# Substitutions in a nanobody against a YdhG-like domain-containing protein

The nanobody covered a patch of the YdhG-like domain-containing protein where strands bearing aromatic side chains met loops carrying a tryptophan and several lysines. Every structure and every effect on binding described here was computed by a predictive model, and none was measured.

Target sequence: MRAVRKFEQAERQLPGAPLQSELDTLLAPLPEPAAALARRLVALVAAHPGLSGEVKTGWKSINFRHAKAGHVCALFPHPDRVSLYFEQGRLLDNDHGLFQGEGLKKGRFIRMLPGAEIPIDIIGILIAEAIALQR

Starting nanobody: EVQLVESGGGLVQAGGSLRLSCAASGFISDYIIAGWYRQAPGKQRVVVASINLFGDKDYANSVKGRFTISRDNAKNTVYLQMNSLKPEDTAVYYCARLLSLYSDGYDSWGQGTQVTVSS

Structure prediction before any mutation:
């Protein structure tokens, strides 16, 4: 974790949340169900200890980093779904059966649909594992 | 290490079409973003079109409706179909890939291919 940076945290609803204005811009083109799902997932991931999120407008993603581990995961919103991407996902536990992306050499993702239940506990465990892989 | 080679550039009259190809060779890995960029003389390199690993596409407003990005993962190739070309589309076109979210910027760039649109 980087040194305490109170000024950066004071501008967000959660310590690790991306800037609200950038998130609003990224999500503005999406249908409301997908935008709402994306906001819920951003809040969930940003609440994980040690993570900070950043909107990457040109990549259409919200990227989450840990001060010591570097990149951890990213959210990719789409008109009908949101994908949570783990770049080293093939090394993470898959007993949950939620990973897709078997055609990718390293990465895996979980596709989530508006209206479906978010697997909160599984996501938390996967984030912790991804951080531990990087140290 | 992936190597990117652009082809398909050239001289074309306004209203014409060109199809650019970006072939990848060497060690082929996953990519997060593949994109086309262009640089007109005396201008900064700007994004034209991109496609992410999920197939989501994005276009600069100036080319929307005229250009189409696509890919053939079996051939490790990304395409830019350019229709209804205008003189202002004249530029060197580059393809690029972002291979890892640990990186601060694009990991690989092609050498560029010239597109010239005459009136």
């Amino acid at each position: 974790m980087r040194a305490v940076r109170k000024f950066e945290q004071a501008e967000r609803q959660l310590p690790g949340a991306p800037l609200q204005s950038e998130l609003d811009t990224l999500l503005a083109p999406l249908p409301e169900p997908a935008a709402a799902l994306a906001r819920r997932l951003v809040a969930l991931v940003a609440a994980h200890p040690g993570l900070s999120g950043e909107v990457k407008t040109g990549w259409k993603s919200i990227n989450f980093r840990h001060a010591k581990a570097g990149h951890v995961c990213a959210l990719f919103p789409h008109p009908d779904r949101v994908s949570l991407y783990f770049e080293q996902g093939r090394l993470l536990d898959n007993d949950h059966g939620l990973f897709q992306g078997e055609g990718l050499k390293k990465g895996r993702f979980i596709r989530m649909l508006p209206g479906a239940e978010i697997p909160i506990d599984i996501i938390g465990i996967l984030i912790a594992e991804a951080i531990a892989l990087q140290r | 290490e992936v190597q990117l080679v652009e082809s398909g550039g050239g001289l074309v009259q306004a209203g014409g079409s060109l199809r650019l190809s970006c072939a990848a060779s060497g060690f082929i890995s996953d990519y997060i973003i593949a994109g086309w960029y262009r640089q007109a003389p005396g201008k900064q390199r700007v994004v034209v079109a991109s496609i992410n690993l999920f197939g989501d596409k994005d276009y600069a407003n100036s080319v929307k409706g005229r250009f189409t990005i696509s890919r053939d993962n079996a051939k490790n190739t990304v395409y830019l179909q350019m229709n209804s070309l205008k003189p202002e589309d004249t530029a060197v076109y580059y393809c690029a890939r972002l291979l890892s979210l640990y990186s601060d910027g694009y990991d690989s760039w092609g050498q560029g291919t010239q597109v010239t649109v005459s009136s």

Residues are numbered sequentially along each chain, without an antibody numbering scheme. CDR1, CDR2 and CDR3 are the binder's variable loops.

## I33D and F54G

In the starting binder, Ile33 of CDR1 rested on the target's Trp59, and Phe54 of CDR2 lay against the target's Phe76, Ser83, Tyr85 and Phe109. Changing them to aspartate and glycine was predicted to be strongly deleterious. The binder could no longer be placed reliably. Both substitutions removed hydrophobic surface, so either could have been responsible.

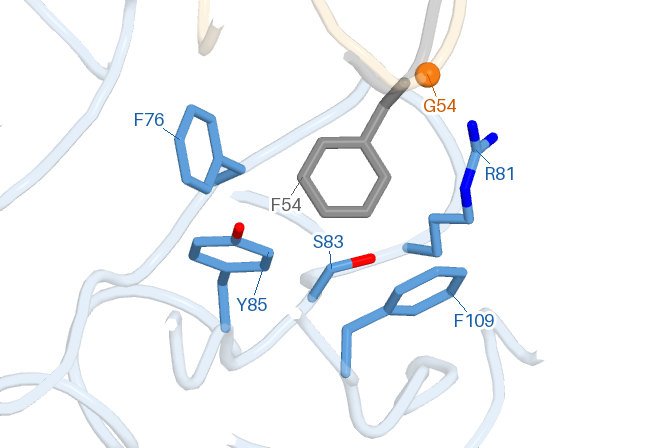
F54G, laid onto the earlier pose near target Phe76, Tyr85 and Phe109, with the old side chain gray, the new residue orange and the target blue. Each close-up shows one of several predicted models, with close polar atoms joined by dashes; the text follows the consensus of the predictions, so the two can differ.

## K57D

The next design reversed the charge of CDR2's Lys57, which only grazed the target's Lys60. The predicted effect was neutral, and the substitution was not kept. Aspartate found no lasting partner, suggesting that this position lay outside the working interface.

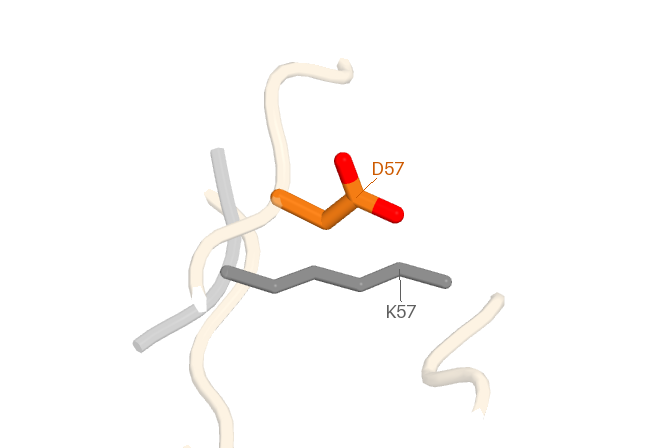
K57D, with no target residue near enough to be drawn.

## Y106K

Tyr106 of CDR3, in light contact with the target's Trp59, became lysine. The modelled interface deteriorated. Lysine made no steady contact, and the binder shifted, losing Ile28's backbone hydrogen bond to target Lys105 and Asp58's salt bridge with target Lys60. The tyrosine may have helped position the binder despite touching so little.

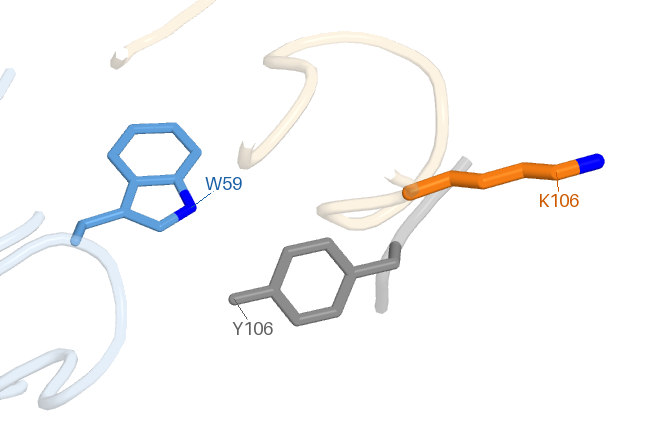
Y106K beside target Trp59.

## F54T

Threonine replaced the binder's Phe54, which sat among the target's Phe76, Tyr85 and Phe109. This design came out far behind in the prediction. No dependable binding arrangement emerged, probably because a short, polar side chain could not cover the aromatic patch.

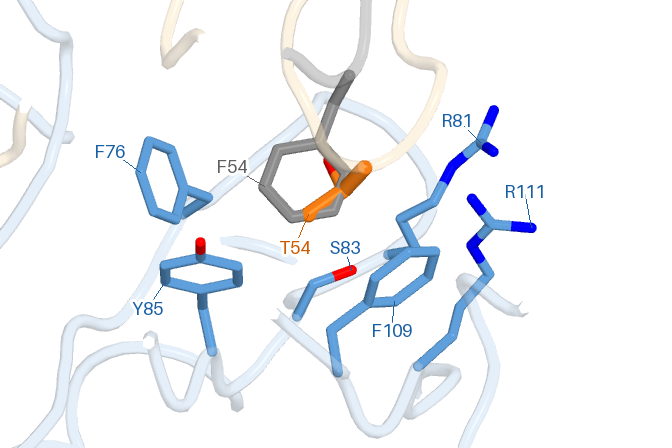
F54T with target Phe76, Ser83, Tyr85 and Phe109.

## F54W and L101I

The binder's Phe54, on that patch, became tryptophan, while CDR3's Leu101, against target Trp59, His71 and Tyr85, became isoleucine. Together they were expected to hurt binding.

Tryptophan kept the old contacts, reached target His78 and hydrogen-bonded to target Ser83. Isoleucine retained a backbone hydrogen bond to the target's Glu87 but traded the target's Trp59 and His71 for Cys73. Either that exchange or the bulkier ring could explain the loss.

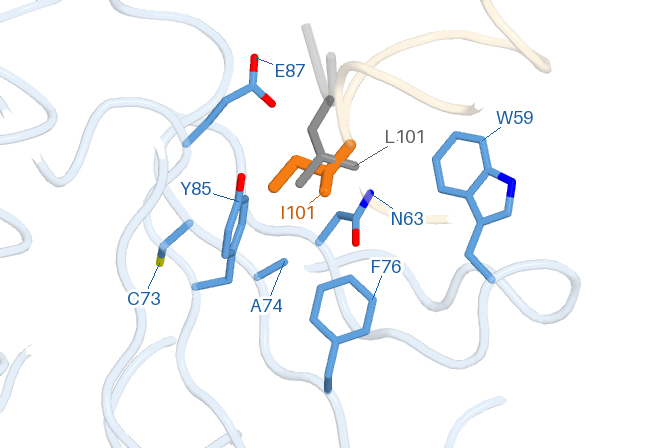
L101I among target Trp59, Cys73, Tyr85 and Glu87.

## I32L and L99S

Leucine replaced CDR1's Ile32, which leaned on target Phe76 and Tyr85, and serine replaced CDR3's Leu99, which brushed target Glu87. The predicted effect was strongly negative, and the binder's placement became uncertain. Altered branching may have spoiled the fit, or serine may have left CDR3 less well supported.

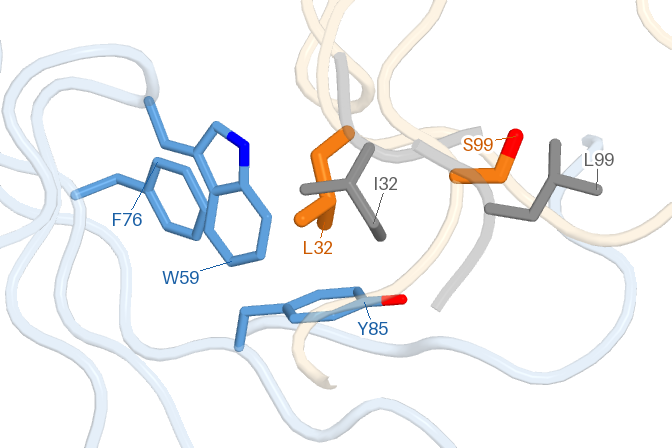
I32L and L99S with target Trp59, Phe76 and Tyr85.

## F54G and Y102R

Glycine at the binder's Phe54, on the aromatic patch, was paired with arginine at CDR3's Tyr102. That tyrosine had hydrogen-bonded to the target's Gln88, Gln134 and His71 backbone. The modelled interface deteriorated sharply, leaving no convincing pose. Losing the phenyl ring may have sufficed, so arginine's own effect remained unknown.

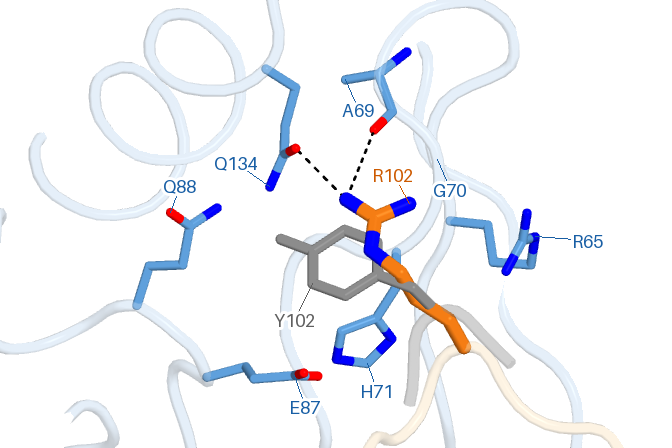
Y102R near target His71, Glu87, Gln88 and Gln134.

## D30A and F54L

Asp30 of CDR1, hydrogen-bonded to the backbone of target Lys105 and Lys106, became alanine, and the binder's Phe54 gave way to leucine on the aromatic patch. The prediction put this pair far behind, with no settled binding position. Alanine's side chain cannot accept hydrogen bonds and leucine lacks a flat ring, and either loss may have mattered.

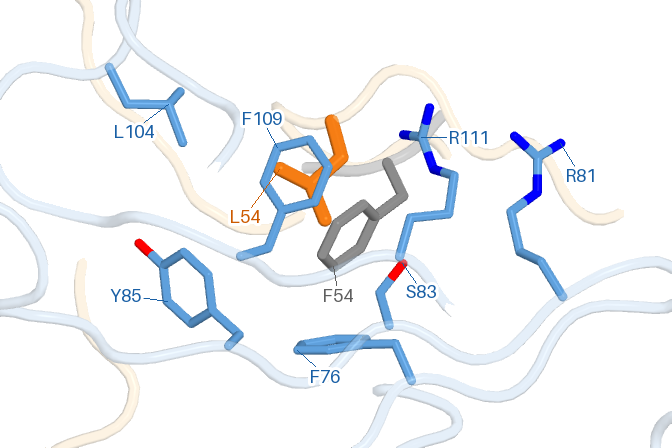
F54L with target Phe76, Tyr85 and Phe109.

## S29D

Aspartate replaced CDR1's Ser29, which skimmed the target's Lys105. The substitution was predicted to be neutral and was set aside. The new carboxylate only brushed target Lys105 and Lys106, apparently too loosely to profit from their charge.

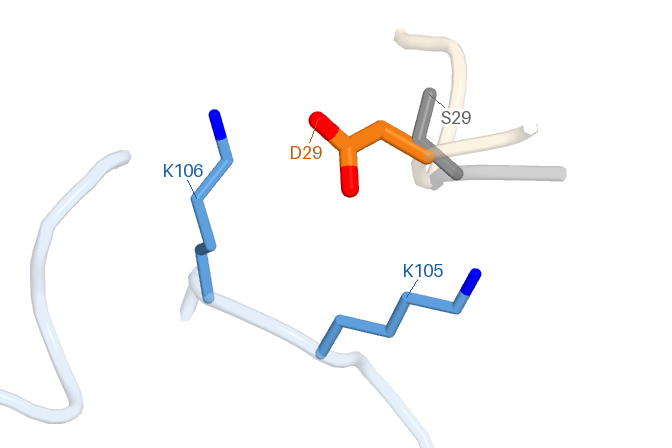
S29D beside target Lys105 and Lys106.

## S100K

Ser100 of CDR3, hydrogen-bonded to the target's Glu87, became lysine. The predicted effect was negative. Lysine formed no salt bridge with the glutamate and merely grazed target Trp59, while the binder's Tyr102 lost its hydrogen bonds to target Gln88 and Gln134. The long side chain probably disturbed a polar network that suited serine.

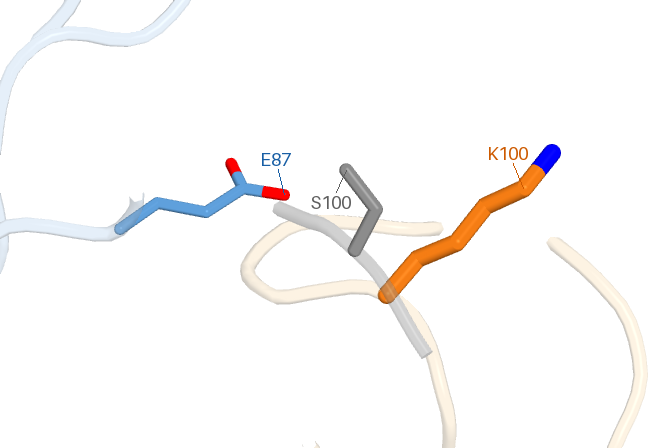
S100K with target Glu87.

## F54N

Asparagine took the place of the binder's Phe54 against the target's aromatic patch. It was expected to hurt binding badly, and no reliable complex emerged. As with threonine, a small polar group seemed a poor substitute for a hydrophobic ring.

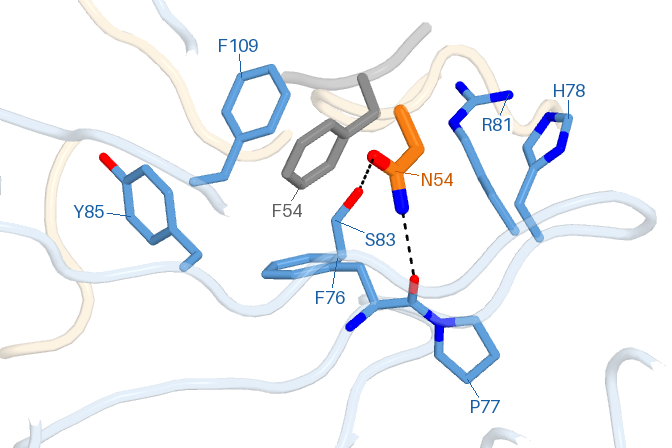
F54N near target Phe76, His78, Tyr85 and Phe109.

## N52L

Asn52 of CDR2, in marginal contact with target Trp59 and Phe76, became leucine. The design fell far behind in the prediction and had no well-defined pose. Such slight contacts did not explain the loss, though asparagine may have helped shape the loop carrying the binder's Phe54.

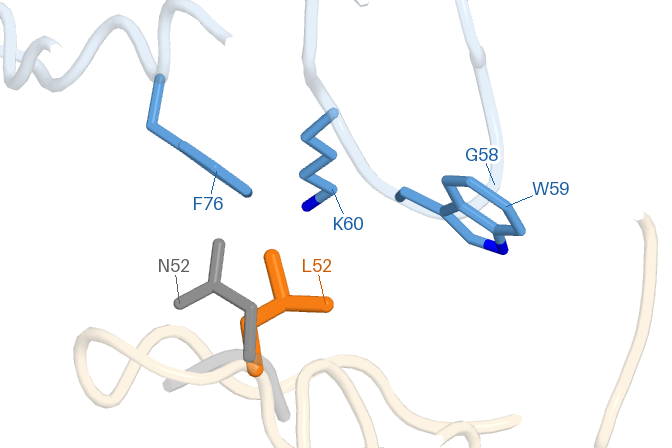
N52L with target Trp59 and Phe76.

## I33R

The starting nanobody was still the best design so far when its Ile33, resting on target Trp59, became arginine. The modelled interface improved, and I33R was carried forward.

Arginine hydrogen-bonded to the backbone of target Gly58, and the binder shifted. Its Asp30 and framework Asn73 gained hydrogen bonds to the target backbone at Gly107 and Gly103, respectively, and its Ile32 moved from target Tyr85 to Trp59. Binder Ile28 lost its bond to target Lys105, and binder Asp58 stopped packing against target Lys60. Arginine's long reach to a backbone carbonyl plausibly favored this new seating.

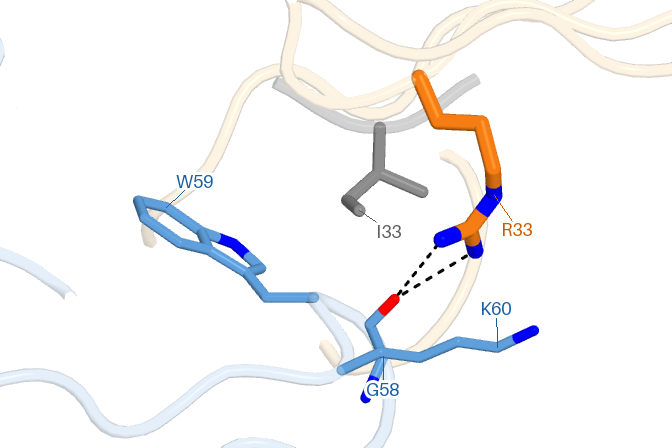
I33R beside target Gly58, Trp59 and Lys60.

## D58N and L101M

In the shifted binder, CDR2's Asp58 had no steady partner and CDR3's Leu101 only grazed target Trp59. Changing them to asparagine and methionine was predicted to be beneficial, and both joined I33R in the best design so far.

Methionine lay against target Lys56, Trp59 and His71, whereas asparagine made no lasting contact, and binder Asp104 lost its hold on target Gly58. Methionine's flexible reach was the likelier explanation, but neither substitution was tried alone.

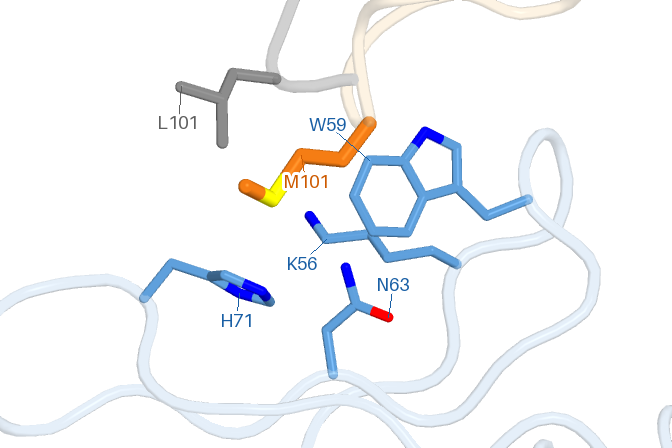
L101M among target Lys56, Trp59, Asn63 and His71.

## F54Y

The binder's Phe54, now against target Phe76, His78, Ser83 and Phe109, became tyrosine. This was predicted to be highly deleterious, and the binder could not be placed with confidence. The site may have had neither room nor a partner for a hydroxyl at the ring's tip.

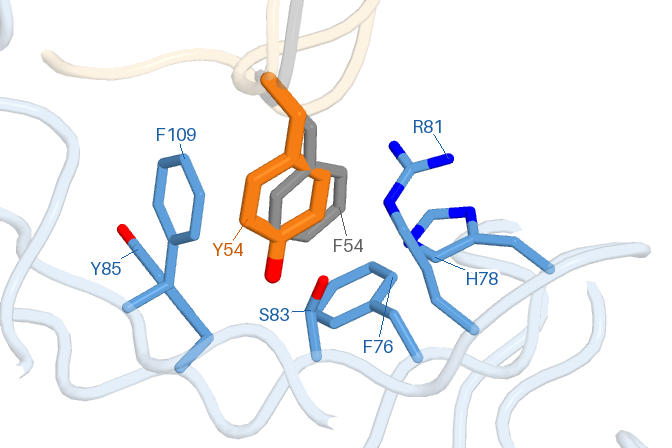
F54Y, laid onto the earlier pose, with target Phe76, His78, Ser83 and Phe109.

## R33T

Threonine replaced the binder's Arg33, which hydrogen-bonded to the backbone of target Gly58. The modelled interface deteriorated greatly. Threonine rested on target Trp59, as isoleucine had, and the binder shifted, regaining several starting contacts. Its Asp30 lost the bond to target Gly107, and its Ile32 left target Trp59 and Phe76. This supported the inference that arginine held the more favorable pose.

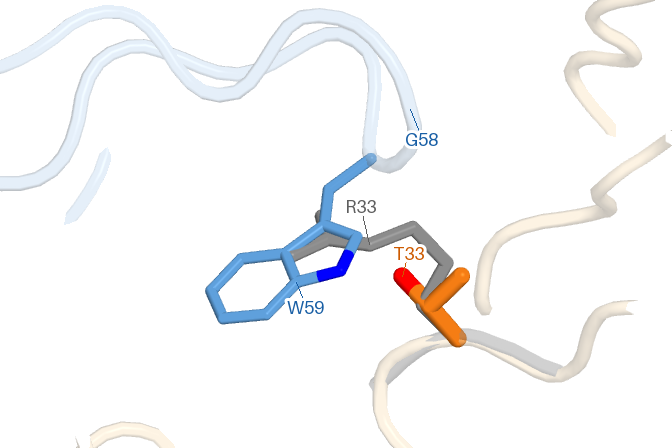
R33T near target Gly58 and Trp59, with the old binder laid onto the new pose.

## The design with I33R, D58N and L101M

The best design overall carried I33R, D58N and L101M. It came out far ahead of the start in the prediction, with a confidently modelled interface.

Final nanobody: EVQLVESGGGLVQAGGSLRLSCAASGFISDYIRAGWYRQAPGKQRVVVASINLFGDKNYANSVKGRFTISRDNAKNTVYLQMNSLKPEDTAVYYCARLLSMYSDGYDSWGQGTQVTVSS

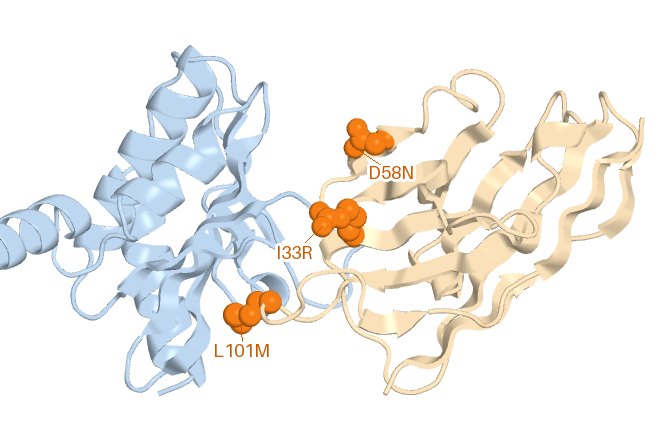
The whole final complex, with the target pale blue, the binder pale orange and the side chains from I33R, D58N and L101M as orange spheres.

## What this target wants from a binder

The predictions favored phenylalanine at binder position 54, against the target's Phe76, His78, Ser83 and Phe109. They also favored hydrogen bonds to the target's loop backbones, from arginine at binder position 33 to Gly58 and from aspartate at position 30 to Lys105, Lys106 and Gly107. Around target Trp59, the preferred design placed the hydrophobic Ile32, Leu98 and Met101, although these positions, like position 30, were never changed alone.

The predictions argued most clearly against threonine, asparagine or tyrosine at binder position 54, threonine at 33 and leucine at 52, and less strongly against lysine at 100 or 106. They favored keeping the binder's Asn52 and Tyr106, both of which proved costly to replace despite their slight contact with the target.